User: The target is a DUF86 domain-containing protein from unclassified Planctomycetota: MVNQEIITRLFSLLNQYLSELKAEQQITWDDFSKGVKFKRYIERTLQMAIEVCFDAGNHIISDEGWPEAKTNREIFVRLSEKRVISASLLEDLLQMSSFRNRVVHDYADINPEVVFGILRNHLKDFESYISEILKWIESQN

The starting binder is a nanobody: QVQLQESGGGLVQAGGSLRLSCAASGSISRFIFMTWYRQAPGKQREWVATMIKLVPPTYASSVEGRFTLSRDNAKNTVYLQMNSLKPEDTAVYYCNLRNGDDDYWGQGTQVTVSS

The predicted pose of the binder on its target:
Amino acid sequence: MVNQEIITRLFSLLNQYLSELKAEQQITWDDFSKGVKFKRYIERTLQMAIEVCFDAGNHIISDEGWPEAKTNREIFVRLSEKRVISASLLEDLLQMSSFRNRVVHDYADINPEVVFGILRNHLKDFESYISEILKWIESQN
Amino acid sequence: QVQLQESGGGLVQAGGSLRLSCAASGSISRFIFMTWYRQAPGKQREWVATMIKLVPPTYASSVEGRFTLSRDNAKNTVYLQMNSLKPEDTAVYYCNLRNGDDDYWGQGTQVTVSS
């Protein structure tokens, strides 16, 4: 029952954000840490990528008729409970949800080492999300 | 396991074209991500282009409009068409296919663009 056209459009948008982040992956810590503008660009782009992940998860939950997730965190929990995503990916996505909440609320400066670490080492988590969902959609045939 | 072999590299004058091929030893239809990277001597590997299954390809800004990523499932091959080549495109080009945590790399093919 998943609307594959909607999921594909969301993943096209997510891939656009991932491409923007991948273009910046080679930055050194020294260059990353020098300027607020670049840090904010990466933070915002990560936030938007995570929000697309929420949107895609919500569409799946709704189209499958599963109980509504009451928080963004619950979106990923529900997908894992239904075996749409693996337990190991769930752990990574819950950390991404926490990161997004810190970016959105703006009350504390985000540790730039965390942002840099996500840029350098955790873009693959978004790729795993796309891969696991598309594999799950194929298995529903 | 799937093995990947890149080919089609070589020496070409600036402004010329090459088509790189990434031939897989098995079916590529199950792979979600098909990516090209490149690495110039003394530099870190950099992302060039990605195709996601069912999603249009994306490109690094340095190659957009000049490079085209495509696939042929019947031949189990991913292609990178490179037009309007510049000396800065000189690198070893690597093909990467991913399906979840499965991550396969080729050995690379050298592209050299002379001025």

Where does it sit?

Reply: On a mostly helical site that includes the target's Phe11 to Lys22 and Lys124 to Glu138. The structures are predicted, and every effect on binding is a computed judgment of the interface, not a measurement. Numbering is sequential along each chain, without an antibody scheme.

User: The first round is V55A. What happens?

Reply: The binder's Val55, in CDR2, rests against the target's Phe11 and Ser12. Computed binding goes down, so valine stays. Alanine only grazes Ser12, probably being too short to cover the phenylalanine ring.

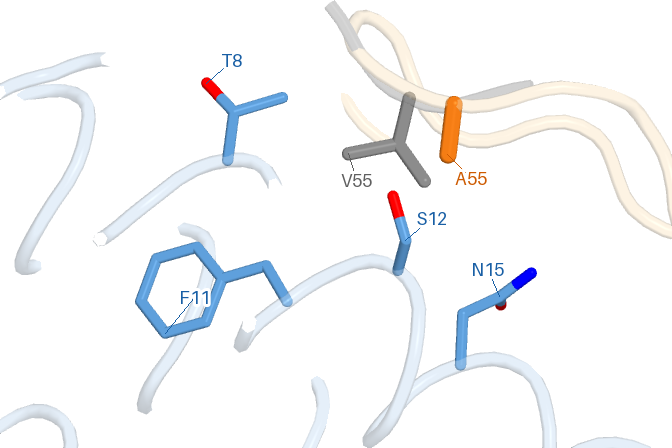
V55A near target Phe11 and Ser12, with the old side chain gray, the new one orange and target residues blue. Here and below, any dashes link polar atoms that lie close in one sampled model; the text follows the consensus of the predictions, so the two can differ.

User: What about P56Y, next door?

Reply: Pro56 lightly brushes the target's Ser12 and Asn15. The variant ranks far worse and is dropped. It cannot be placed reliably, so its contacts are unknown; the loop may need proline's rigidity or lack room for tyrosine.

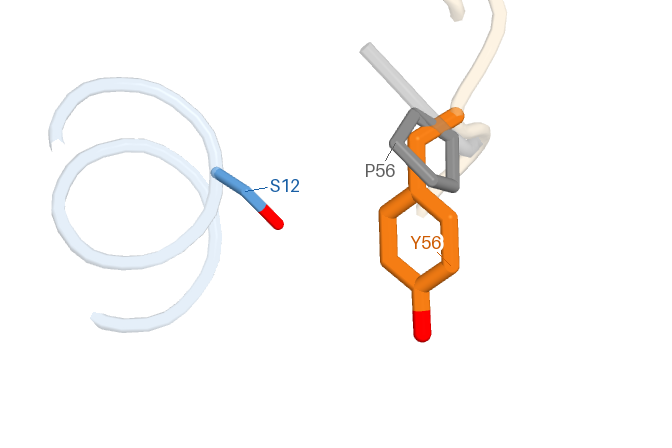
P56Y laid onto the earlier design's pose, beside target Ser12.

User: And I32L, in CDR1?

Reply: Ile32 lies against the target's Ser131, Leu134 and Lys135. This substitution is expected to hurt and is not kept. Of those partners leucine retains only Ser131, suggesting that shape matters even between equally sized hydrophobic residues.

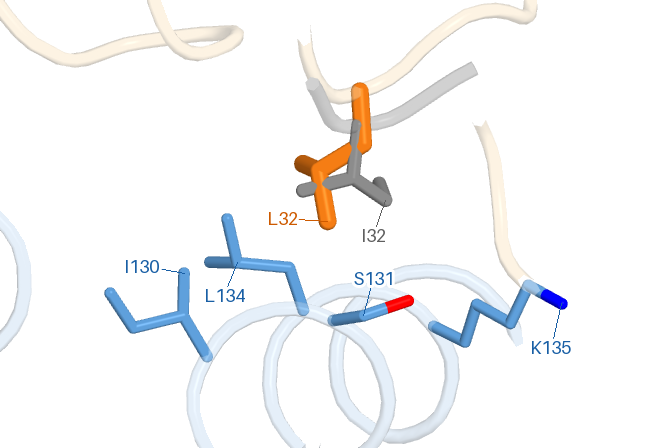
I32L beside target Ser131, Leu134 and Lys135.

User: How does I32Y fare?

Reply: It replaces the same isoleucine on target Ser131, Leu134 and Lys135. Computed binding goes up sharply, making this the best design so far. Tyrosine keeps those partners and also reaches target Glu138, forming a hydrogen bond. Its ring plausibly covers the helix while delivering a hydroxyl to the carboxylate. The binder's Arg98 also gains a hydrogen bond to target Ser128.

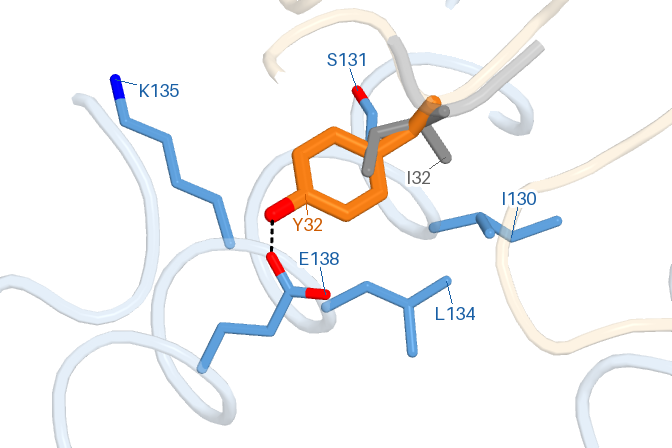
I32Y with target Ser131, Leu134, Lys135 and Glu138.

User: With Tyr32 in place, what does R98I do?

Reply: Arg98, in CDR3, forms a salt bridge with target Glu127 and hydrogen bonds to Ser128 and the Lys124 backbone. The variant ranks better and is carried forward. Isoleucine sits against Glu127, and its backbone hydrogen bonds to target Ser131. A compact nonpolar group may fit better than flexible arginine, whose polar contacts must compete with water.

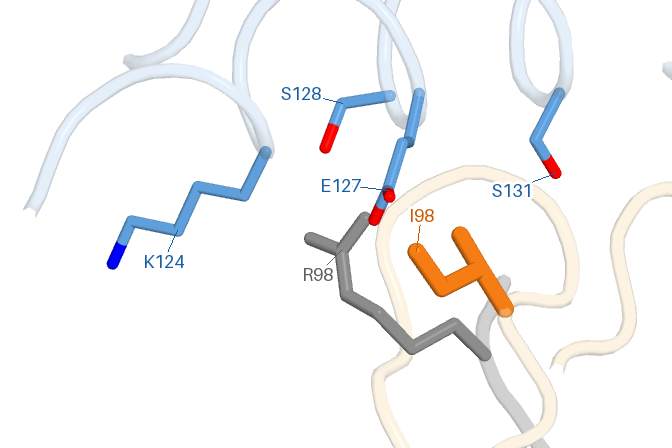
R98I among target Lys124, Glu127, Ser128 and Ser131.

User: What comes of F33W?

Reply: Phe33, in CDR1, nestles against the target's Leu18, Glu127 and Ile130. Computed binding goes down steeply, so phenylalanine remains. Tryptophan keeps those contacts and adds hydrogen bonds to target Ser131 and the Glu127 backbone, but the binder's Ile98 and Gly100 lose their backbone bonds to Ser131. The larger ring may displace CDR3.

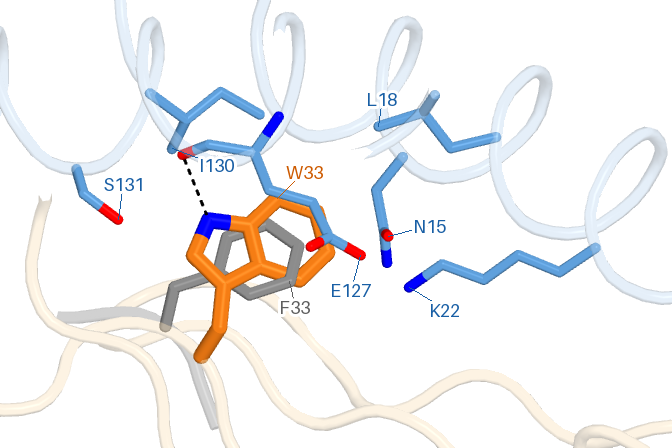
F33W with target Leu18, Glu127, Ile130 and Ser131.

User: And L54F?

Reply: Leu54, in CDR2, skims the target's Gln4 and Thr8. The ranking is about the same, and leucine stays. Phenylalanine meets target Glu138 while the binder's Ile98 loses its backbone bond to target Ser131, perhaps an even trade.

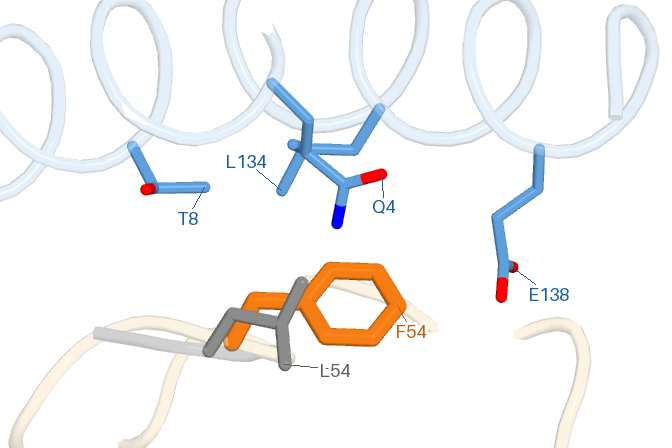
L54F with target Gln4, Thr8, Leu134 and Glu138.

User: What does D101T do in CDR3?

Reply: Asp101 makes only glancing contact with target Glu132. Computed binding holds about level, so the substitution is set aside. Threonine brushes the target's Ser86, Lys124, Ser128 and Glu132, apparently gripping none of them.

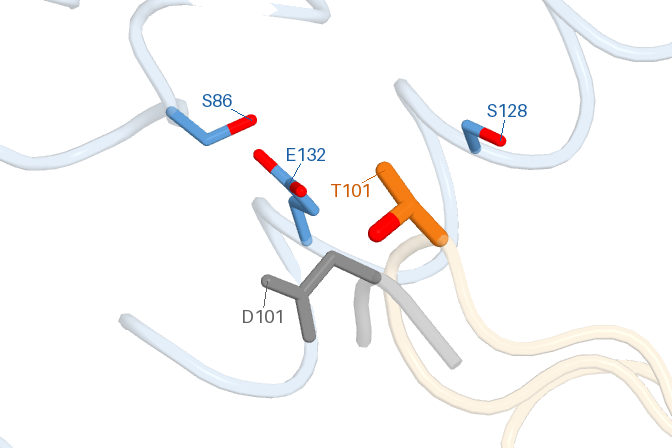
D101T near target Ser86, Ser128 and Glu132.

User: What if Y32I restores the original residue?

Reply: Tyr32 spans target Ser131, Leu134 and Lys135 and hydrogen bonds to Glu138. The reversal ranks far worse, and tyrosine stays. Isoleucine holds only Ser131 and Leu134, and the binder's Ile98 loses its hold on target Glu127 and Ser131. In this design, tyrosine may also help seat CDR3.

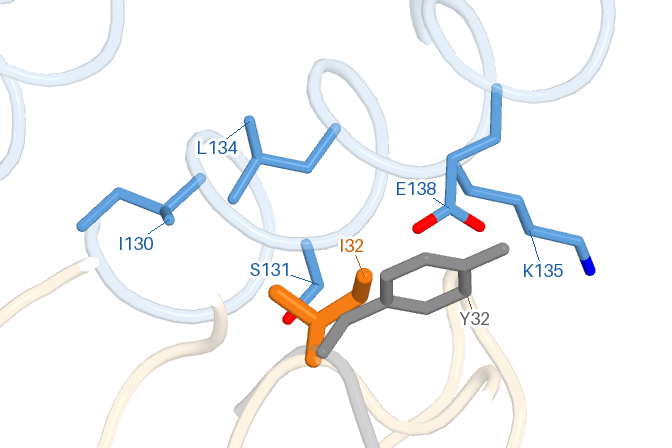
Y32I beside target Ser131, Leu134, Lys135 and Glu138.

User: How about L54T?

Reply: Leu54 has just its faint contacts with target Gln4 and Thr8. Threonine is expected to hurt greatly and is rejected. It finds no lasting partner, and the binder's Arg45 loses a backbone hydrogen bond to target Gln26. These small changes do not readily explain so large a drop.

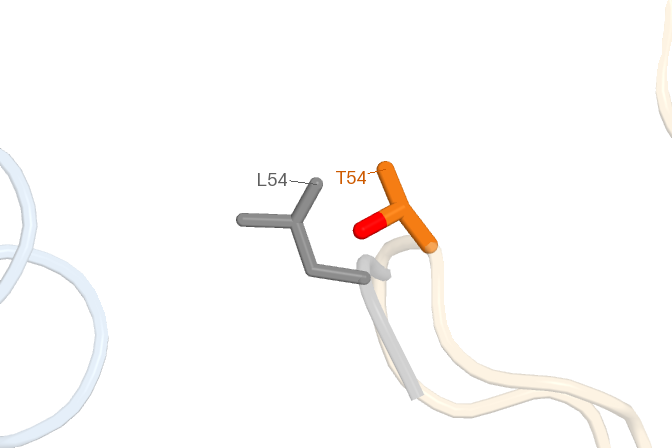
L54T with the old binder laid onto the new pose and no target residue close enough to draw.

User: And Y32S?

Reply: Tyr32 lies along the target helix from Ser131 to its hydrogen bond partner, Glu138. Computed binding goes far down, so tyrosine is retained. Serine hydrogen bonds to Ser131 and touches target Leu134, but seems too small to replace the ring's coverage.

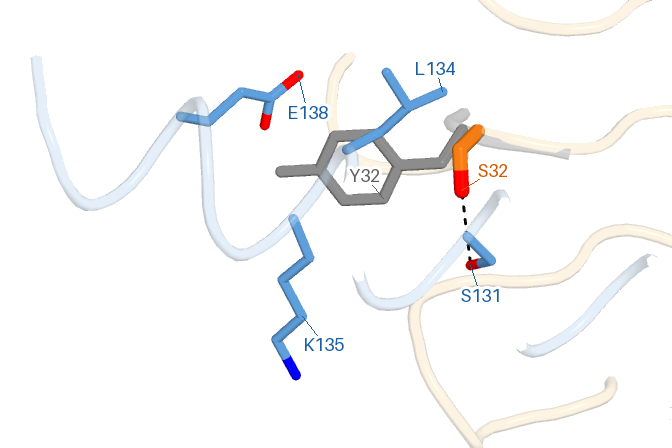
Y32S with target Ser131, Leu134, Lys135 and Glu138.

User: What happens with D101R?

Reply: Asp101 still only grazes target Glu132. This substitution is expected to help, and it joins Tyr32 and Ile98 in the best design so far. Arginine forms salt bridges with the target's Asp92 and Asp125, leans on Leu89 and hydrogen bonds to the Ser88 backbone. Its length and positive charge likely suit this acidic patch, outweighing backbone bonds lost by the binder's Arg45 and Ile98.

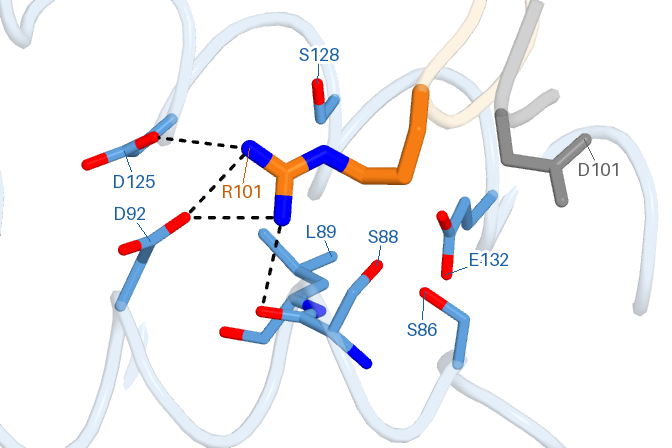
D101R with target Ser88, Leu89, Asp92 and Asp125.

User: On that design, how does I98K rank?

Reply: Ile98 now rests on the target's Lys124 and Glu127. Lysine ranks far worse and is discarded. It makes a salt bridge with Glu127, but the binder's Arg101 loses target Leu89 and Asp125, and its Phe33 loses target Leu18. The charge pair seems a poor exchange for the surrounding fit.

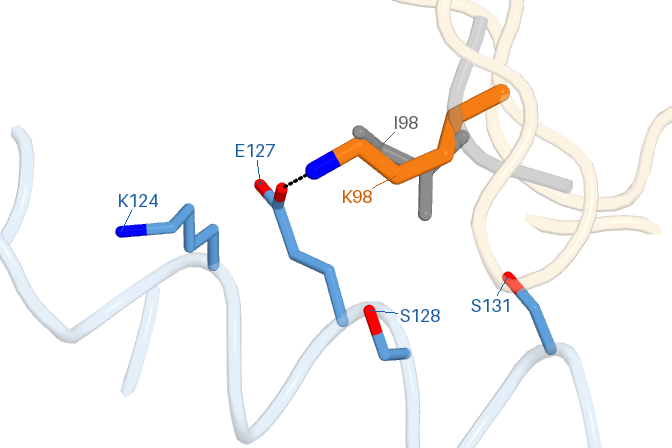
I98K near target Lys124 and Glu127.

User: And I98N?

Reply: The starting point is again isoleucine against target Lys124 and Glu127. Computed binding goes down markedly, leaving Ile98 in place. Asparagine hardly reaches either residue, and the binder's Gln44 and Glu46 lose contacts with target Gln26. A small polar group probably cannot supply the same packing.

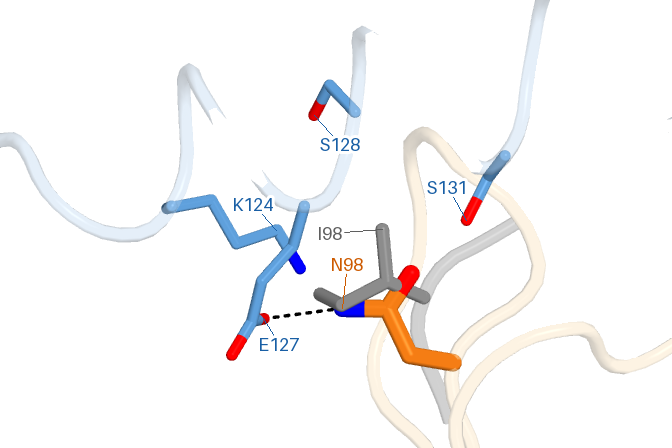
I98N among target Lys124, Glu127 and Ser131.

User: What about S29G, in CDR1?

Reply: Ser29 has no consistent contact with the target. Predicted binding is essentially unchanged, and serine stays. Glycine finds no partner either, which likely explains the indifference.

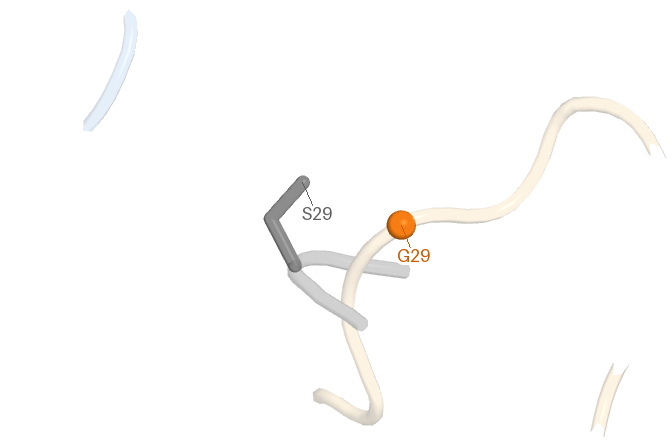
S29G with the old binder laid onto the new pose and no target residue within drawing range.

User: What does N99D bring?

Reply: Asn99, in CDR3, lightly touches target Ser131 and Lys135. The variant ranks about level and is not adopted. Aspartate forms a salt bridge with Lys135, and the binder's Ile98 regains its backbone bond to Ser131. The cost of stripping water from the charges may cancel the benefit.

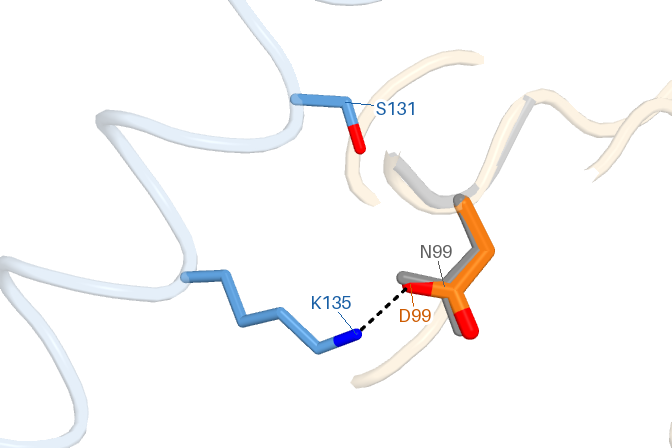
N99D beside target Ser131 and Lys135.

User: How does I98W do?

Reply: Ile98 sits against target Lys124 and Glu127. Tryptophan is expected to hurt badly, so isoleucine remains. The ring keeps both partners and adds target Ser128, yet binder Phe33 loses target Leu18, and binder Gln44 and Glu46 lose contacts with target Gln26. Its bulk may shift the whole nanobody.

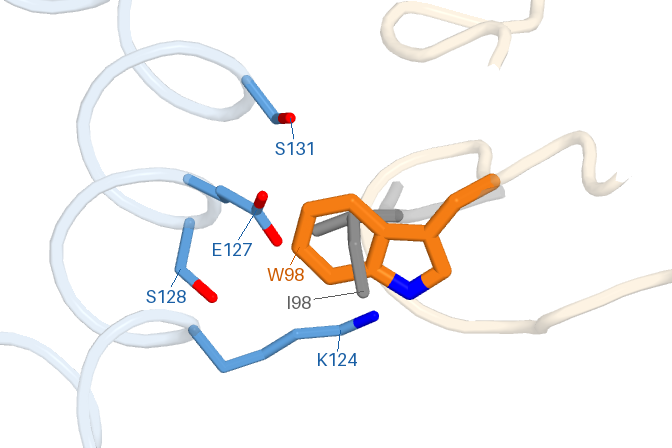
I98W with target Lys124, Glu127 and Ser128.

User: And Y32I, now with Arg101 present?

Reply: Tyr32 still covers target Ser131, Leu134 and Lys135 and bonds to Glu138. This time computed binding scarcely moves, and tyrosine is kept. Isoleucine contacts Leu134 and Lys135, while the binder's Asn99 gains packing and a hydrogen bond with Lys135. With Arg101 anchoring CDR3, the interface may depend less on tyrosine.

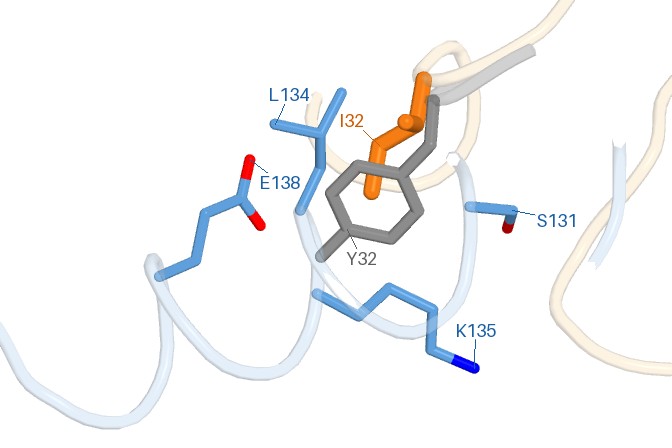
Y32I near target Ser131, Leu134, Lys135 and Glu138.

User: Which design is best overall?

Reply: The one carrying I32Y, R98I and D101R, which ranks far better than the start and has a confidently predicted interface: QVQLQESGGGLVQAGGSLRLSCAASGSISRFYFMTWYRQAPGKQREWVATMIKLVPPTYASSVEGRFTLSRDNAKNTVYLQMNSLKPEDTAVYYCNLINGRDDYWGQGTQVTVSS

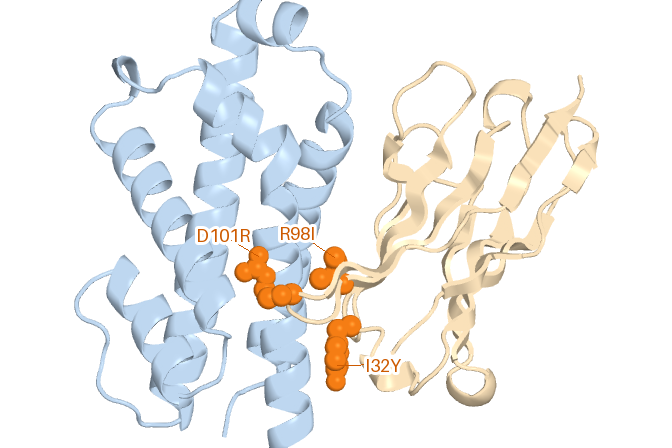
The final complex, with the target pale blue, the binder pale orange and the side chains changed by I32Y, R98I and D101R as orange spheres.

User: What does this target want from a binder?

Reply: The predictions favor tyrosine at binder position 32, reaching target Glu138; compact, nonpolar isoleucine at 98, against target Lys124 and Glu127; and long, positive arginine at 101, pairing with target Asp92 and Asp125. Once that arginine is present, isoleucine serves about as well at 32.

They also favor keeping the binder's Phe33 and Val55 on their hydrophobic partners, proline at 56, and leucine or phenylalanine at 54. Its Trp47, Ile52, Lys53, Thr58 and Asp103 make further modelled contacts, though no round tests them.

They disfavor tryptophan at 33 or 98, lysine or asparagine at 98, serine or leucine at 32, and threonine at 54. An added hydrogen bond or salt bridge is not enough by itself to raise computed binding here, especially when it comes at the cost of neighboring contacts.